How can a small protein grip a surface where greasy side chains lie right beside polar backbone groups? Covering the former is favorable, but covering the latter takes away their water and carries a cost. That is the problem posed by this site on the ATP-dependent Clp protease adapter protein ClpS from Verrucomicrobiota.

The target sequence is: MAVAQLTSPEVVKEESVEDKVKEAFDQLWGVIVWNDPINLMSYVVYVFQRVLKMSKQDATRHMLEVHNKGKSMVAKETKEKAELLVHQLQGFGLQATMEKT

The starting design, a minibinder of 70 residues, is: RRFPNFSRAEEDEVARKFAANAPEMEALFESDLAAYLAARGGGDDEDDDEEIRRDVNGIAERVFRAFLAR

Co-folded model of the target and the binder:
Amino acid sequence: MAVAQLTSPEVVKEESVEDKVKEAFDQLWGVIVWNDPINLMSYVVYVFQRVLKMSKQDATRHMLEVHNKGKSMVAKETKEKAELLVHQLQGFGLQATMEKT
Amino acid sequence: RRFPNFSRAEEDEVARKFAANAPEMEALFESDLAAYLAARGGGDDEDDDEEIRRDVNGIAERVFRAFLAR
Repeated sequence: MAVAQLTSPEVVKEESVEDKVKEAFDQLWGVIVWNDPINLMSYVVYVFQRVLKMSKQDATRHMLEVHNKGKSMVAKETKEKAELLVHQLQGFGLQATMEKT
Repeated sequence: RRFPNFSRAEEDEVARKFAANAPEMEALFESDLAAYLAARGGGDDEDDDEEIRRDVNGIAERVFRAFLAR
């Protein structure tokens, strides 16, 4: 006989709790690079390629977004990875922050 | 600050020169950067990050100083 039928109503509530825990562990952080008044576009492209491991085409797209819109979200990563990327970008002198997505 | 050897007055003048001369300044930086990277022969190792950052920032500083003199 199916024991699962006897617990189905309360198991549904357990799945809801499990979903909330999973959402907390799956939080991603966006890495944001902000415009800099002294901004050599080719320097920014180089740093994006080196730190973020993106193609020159993608790096150029993000650099133009920083220049034209004041900022760009250049990565979405776990908290630990986003912290590493922000540190590396700041080490190259870029204005970088992170935020929960 | 990215260029700690610049005074505040020099930073203001660099910003003005950059606004007036951006294509030429970008071309000079890109040329010097390409030559630097070619001479290093693929220094993408993370152990070299601090050295590369210092060298590349130095290239950018020299470009800005060249246009300050104009």

Every structure here is computed, and every verdict on binding is drawn from those models without any measurement.

On the target, a loop from D36 to L40 leads into a helical stretch bearing M41, S42, Y43, Y46 and R50, with G91 and F92 nearby. The binder meets this surface with two helices and adjoining loops. Each variant is compared with the parent sequence, meaning the best design so far.

What does D45W do in the binder's second helix? It leaves predicted binding about the same. D45 hydrogen-bonds to target R50 through its backbone, whereas the tryptophan lies against target Y46 and R50. Binder I52 meanwhile loses contact with Y46, so one patch of packing may simply replace another. The mutation is not kept.

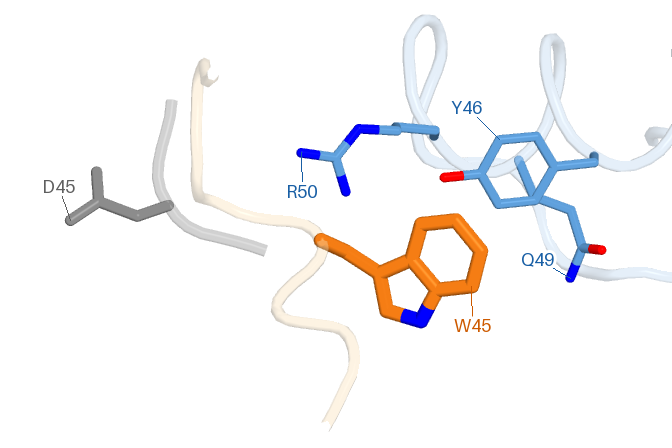
D45W near target Y46, Q49 and R50, with the old binder laid onto the new pose, the old side chain gray, the new one orange and target residues blue. Throughout, dashed lines are the polar contacts of just the one model drawn; the discussion ignores those that don't recur across predictions.

How does R2F, in the binder's opening loop, compare with the parent sequence? The two are comparable predicted binders. Arginine and phenylalanine both rest against target Y43, which suggests that this particular contact does not need a positive charge. R2 stays.

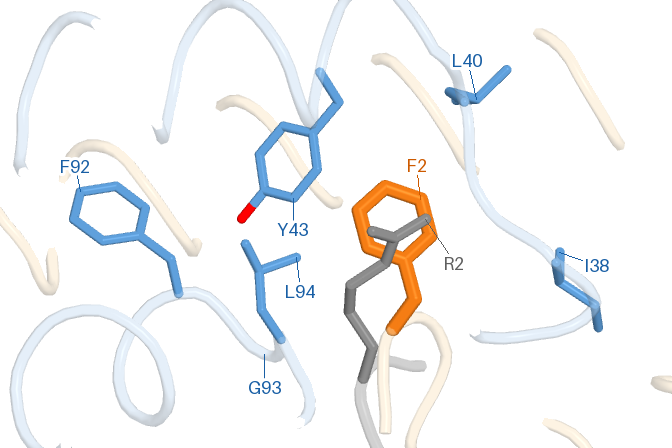
R2F with target I38, L40, Y43, F92, G93 and L94.

What follows when L37F puts a ring on the binder's first helix? Predicted binding hardly moves, and leucine is retained. The phenylalanine covers target Y46 as the leucine does, while binder I52 loses its contact with that tyrosine. The added bulk seems to be tolerated without bringing a net gain.

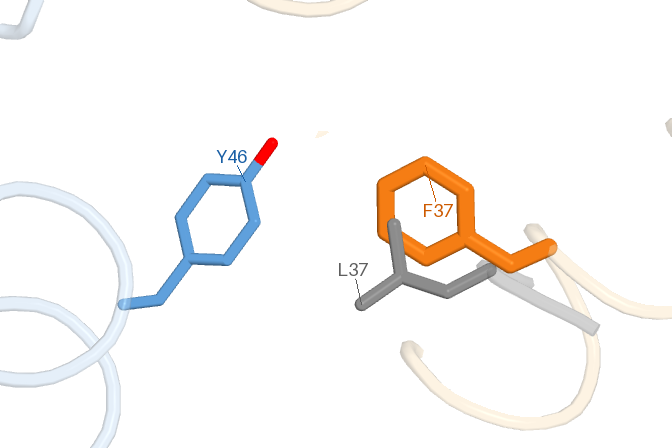
L37F beside target Y46.

How does I52D, a charge in place of a hydrocarbon on the second helix, fare? It is neither a better nor a poorer predicted binder. The isoleucine touches target Y46, while the aspartate lies against target R50 and forms a salt bridge with it. Binder D45 loses its backbone hydrogen bond to R50, so gains and losses plausibly cancel. The parent sequence is unchanged.

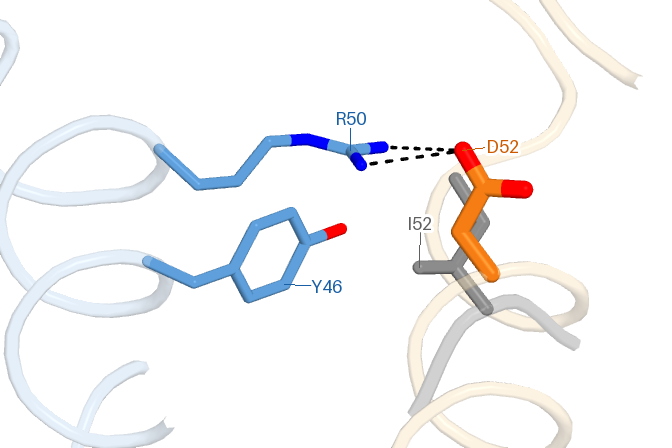
I52D with target Y46 and R50.

What happens with L37W on the first helix? This variant is a poorer predicted binder and is set aside. Leucine sits against target Y46, but the tryptophan variant cannot be placed reliably, so its contacts are unknown. Since phenylalanine is tolerated here, the larger double ring may exceed the available room.

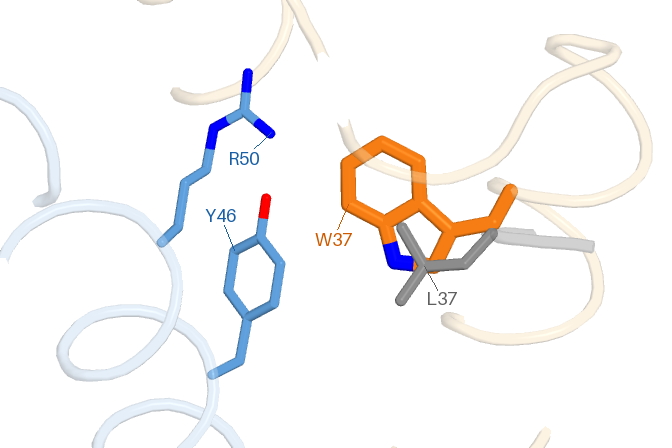
L37W with target Y46 and R50.

What is the effect of A15V, earlier in the same helix? It gives a better predicted binder. Alanine has no consistent contact with the target, whereas valine reaches target P37 and I38, and its branched hydrocarbon probably suits those nonpolar side chains. Elsewhere, binder R2 gains a salt bridge with target D36 and binder F18 meets I38, although binder E26 loses a hydrogen bond to target S42. A15V joins the parent sequence.

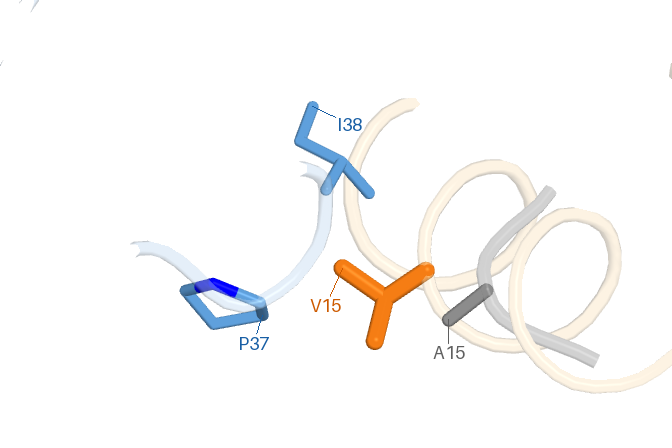
A15V beside target P37 and I38.

Does N57Y on the second helix alter the prediction? Binding is expected to stay about level, and N57 remains. The asparagine's hydrogen bond to target Y43 gives way to a tyrosine that only grazes target Y43 and F92. Binder F18 gains contact with target N39 and binder E26 recovers its bond to target S42, which may offset the loss.

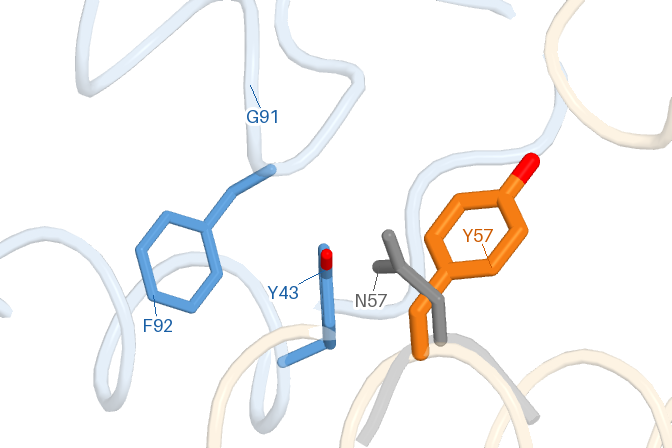
N57Y with target Y43, G91 and F92.

What comes of reversing a charge on the first helix with E26R? The result is a poorer predicted binder. The glutamate nestles against target L40 and M41 and hydrogen-bonds to the backbone of target M41 and S42. Backbone NH groups at the start of a helix suit a carboxylate, and arginine cannot accept their hydrogen bonds. That is a likely explanation, though the variant yields no dependable pose to check it against. E26 stays.

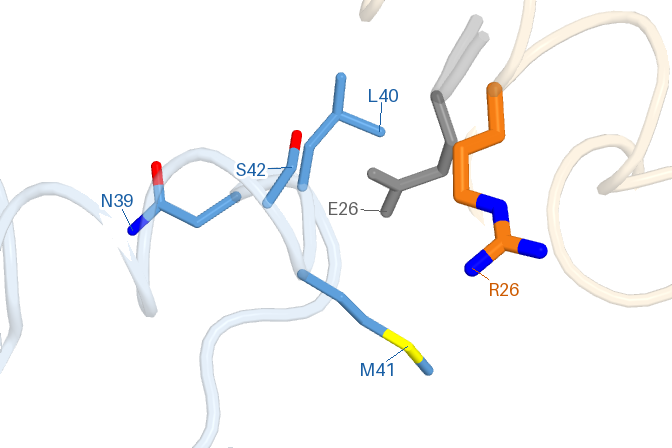
E26R with target N39, L40, M41 and S42.

Where does L33Y, also on the first helix, leave the design? It becomes a far poorer predicted binder, so the mutation is dropped. Leucine makes nonpolar contact with target Y46, and with tyrosine the binder's placement is too uncertain to read. A longer, rigid side chain with a polar tip may not fit where the leucine does.

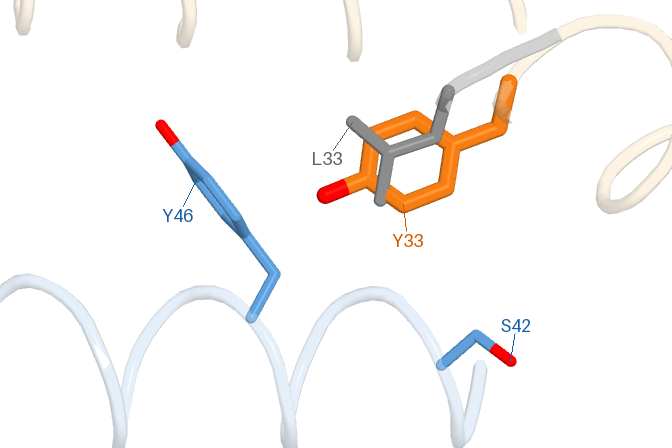
L33Y near target S42 and Y46.

How does the second helix take A60Q? The variant is a far better predicted binder. Alanine only brushes target L40. Glutamine hydrogen-bonds to target N39 and the backbone of L40 while lying against L40 and target Y43, so it appears to fill a gap and satisfy the polar groups lining it. Binder E11 and M25 also gain contacts with target I38 and L40 respectively, and binder E26 regains its bond to target S42. The parent sequence now carries A15V/A60Q.

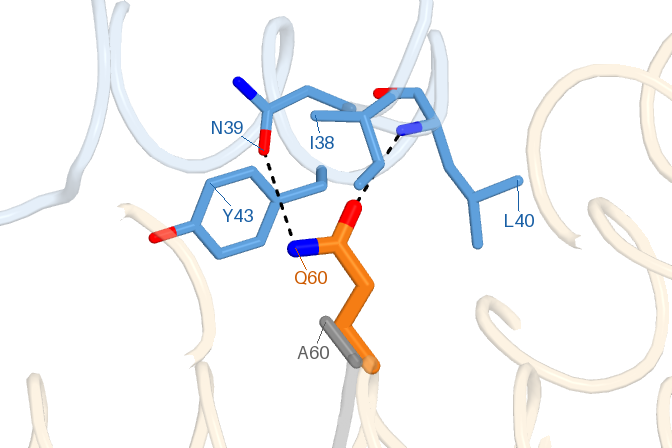
A60Q with target I38, N39, L40 and Y43.

What does removing a charge from the second helix with R53Q do? It makes little difference to predicted binding and is not adopted. In this parent sequence the arginine lies over target G91 and F92. Glutamine preserves both contacts and hydrogen-bonds to the G91 backbone, suggesting that reach matters more here than charge.

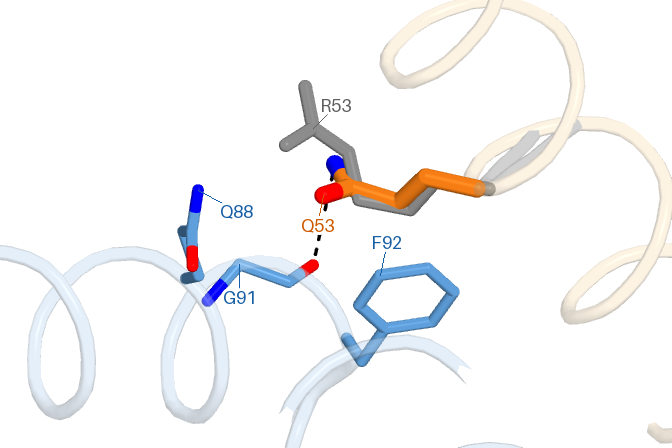
R53Q with target Q88, G91 and F92.

How does R2M in the opening loop turn out? It is a poorer predicted binder, and R2 is retained. The arginine now hydrogen-bonds to target N39, Y43 and the F92 backbone and touches target G93, while methionine offers only packing against target I38 and N39. Binder F18 and N57 gain contacts, but binder V15 leaves target P37 and binder D44 loses its salt bridge with target R50. Phenylalanine was tolerated when R2 merely rested on Y43, so the cost may arise from the polar role that arginine has since acquired.

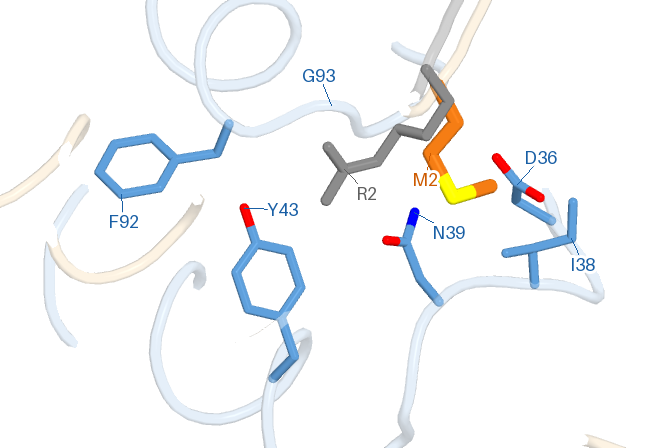
R2M with target D36, I38, N39, Y43, F92 and G93.

What about R53T on the second helix? Threonine makes a poorer predicted binder and is not kept. It still touches target F92 but no longer reaches target G91, and the salt bridge from binder D44 to target R50 disappears. Given that uncharged glutamine is tolerated, the likelier problem is threonine's short, branched shape, which is also less suited to a helix.

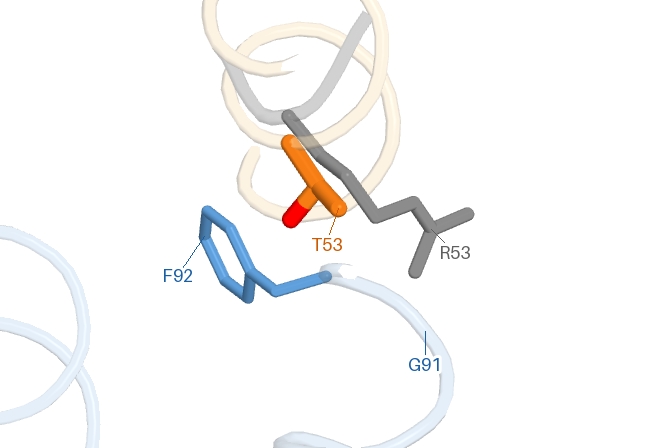
R53T beside target G91 and F92.

What does the added hydroxyl of F29Y mean for the first helix? It produces a far poorer predicted binder, so F29 stays. Both rings sit against target L40, S42 and Y43, and the contacts therefore do not explain the drop. One possibility is that the hydroxyl is buried without a hydrogen-bonding partner.

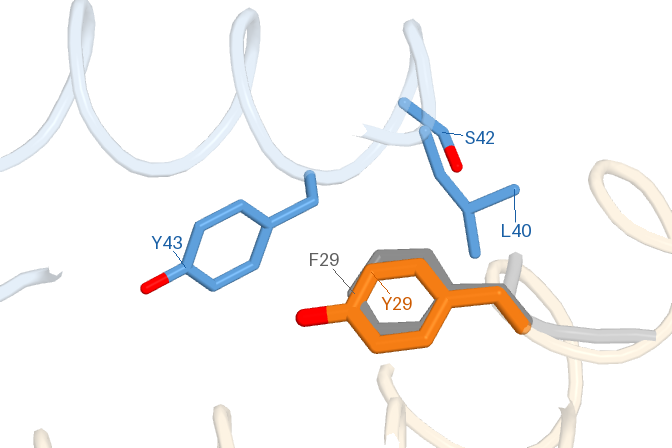
F29Y with target L40, S42 and Y43.

How does F18K, trading a ring for an amine on the first helix, compare? It is a better predicted binder. Phenylalanine contacts target L40, whereas lysine runs along target I38 and L40 and hydrogen-bonds to the backbone of target P37, I38 and N39. Its carbon chain apparently preserves the packing while its amine serves the loop's carbonyls. Binder R2 gains contact with target Q95, though binder V15 loses I38 and binder D44 loses its salt bridge with target R50. The parent sequence becomes A15V/F18K/A60Q.

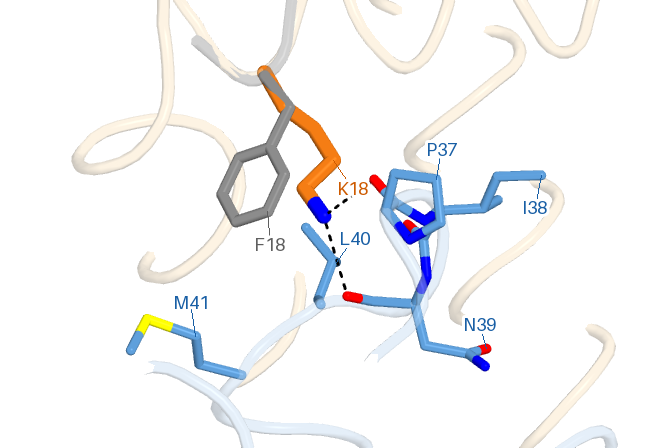
F18K with target P37, I38, N39, L40 and M41.

Does S31R on the first helix shift the outcome? Predicted binding is essentially unchanged, and serine stays. Neither side chain makes lasting contact with the target, so the added length and charge probably have nothing to act on.

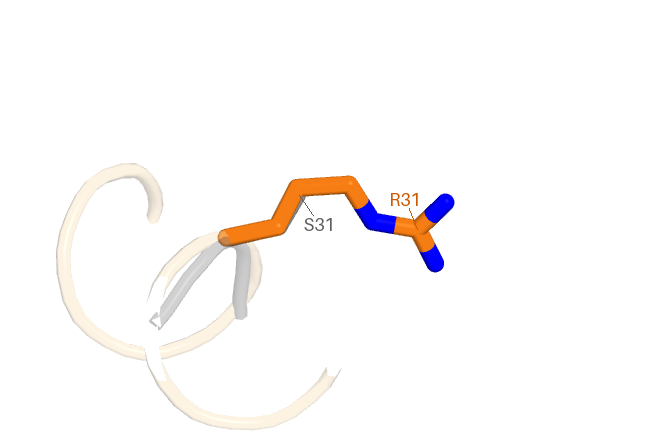
S31R, with no target residue close enough to be drawn.

What results from F64D on the second helix? A far poorer predicted binder results, and it is discarded. Phenylalanine covers target I38 and L40, while aspartate holds no stable contact. Binder K18 also loses its bonds to the backbone of target P37 and N39, and binder R2 moves from target Q95 to I38 and N39. The ring may both shield the loop's nonpolar side chains and support the neighboring hydrogen bonds.

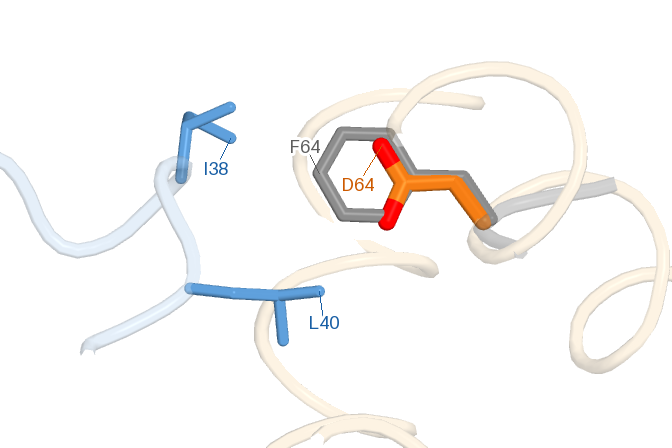
F64D near target I38 and L40.

What happens when Q60G removes a side chain from the second helix? The design is a far poorer predicted binder, so Q60 is kept. Glycine retains neither the hydrogen bonds to target N39 and L40 nor the packing against L40 and target Y43. Binder K18 loses its hold on target I38, and binder R2 shifts from target Q95 to N39, Y43 and G93. This supports a central role for the glutamine, although glycine may also loosen the helix.

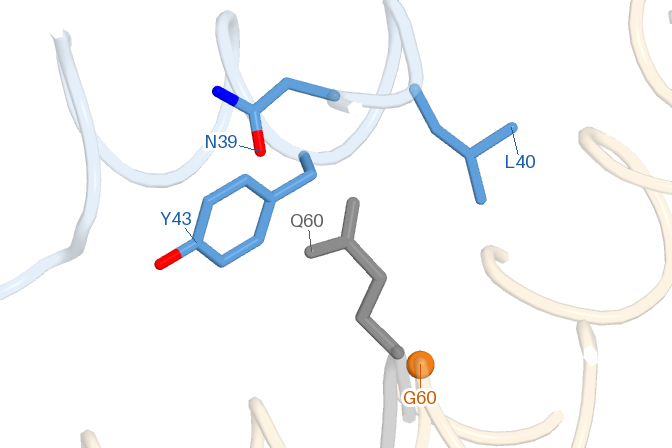
Q60G with target N39, L40 and Y43.

How does A22Q on the first helix fare? It is about as good a predicted binder as the parent sequence and is not carried forward. Alanine makes no regular target contact, and glutamine merely skims target M41. Unlike at binder position 60, the amide seems to find no partners here.

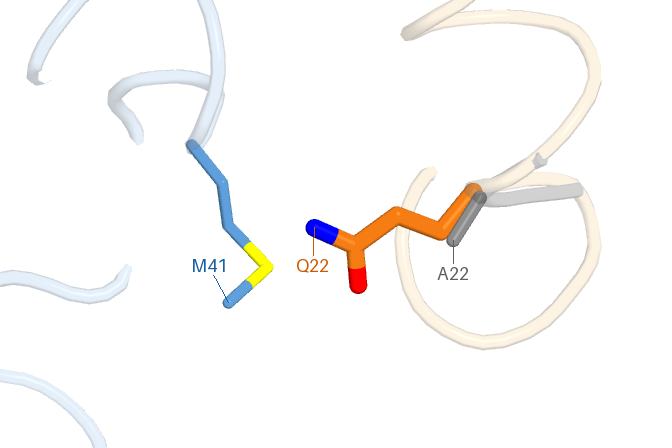
A22Q near target M41.

The best design overall is A15V/F18K/A60Q, a far better predicted binder than the start, with a confidently modelled interface. Its sequence is: RRFPNFSRAEEDEVVRKKAANAPEMEALFESDLAAYLAARGGGDDEDDDEEIRRDVNGIQERVFRAFLAR

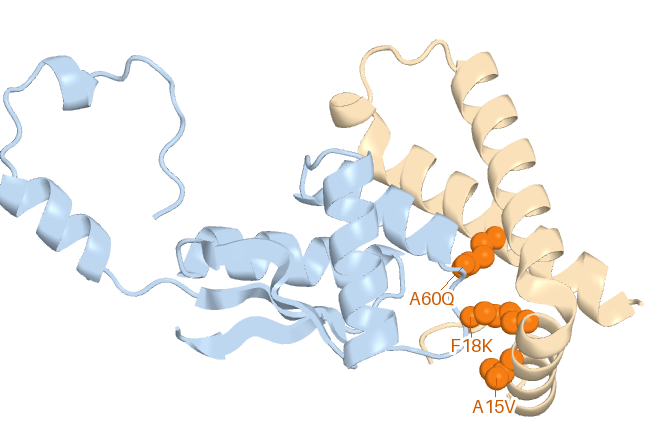
The final complex, with the target pale blue, the binder pale orange and the side chains that differ from the start as orange spheres.

The predictions favor a binder that covers the nonpolar side chains from target P37 to Y43 while hydrogen-bonding to the backbone among them. On the binder, that means lysine at 18 for the loop's carbonyls, glutamate at 26 for the start of the target helix, and glutamine at 60 for target N39 and L40. The favored packing comes from binder V15, F29 and F64, with L33 and either leucine or phenylalanine at 37 against target Y46. Binder position 53 does best with a long side chain such as arginine or glutamine, and position 2 with arginine once it has polar partners.

The models disfavor tyrosine at binder positions 29 and 33, tryptophan at 37, methionine at 2, threonine at 53, a reversed charge at 26, glycine at 60 and aspartate at 64. The mutations tried at binder positions 22, 31, 45, 52 and 57 make little predicted difference, which suggests that the close fit around the target loop deserves attention first.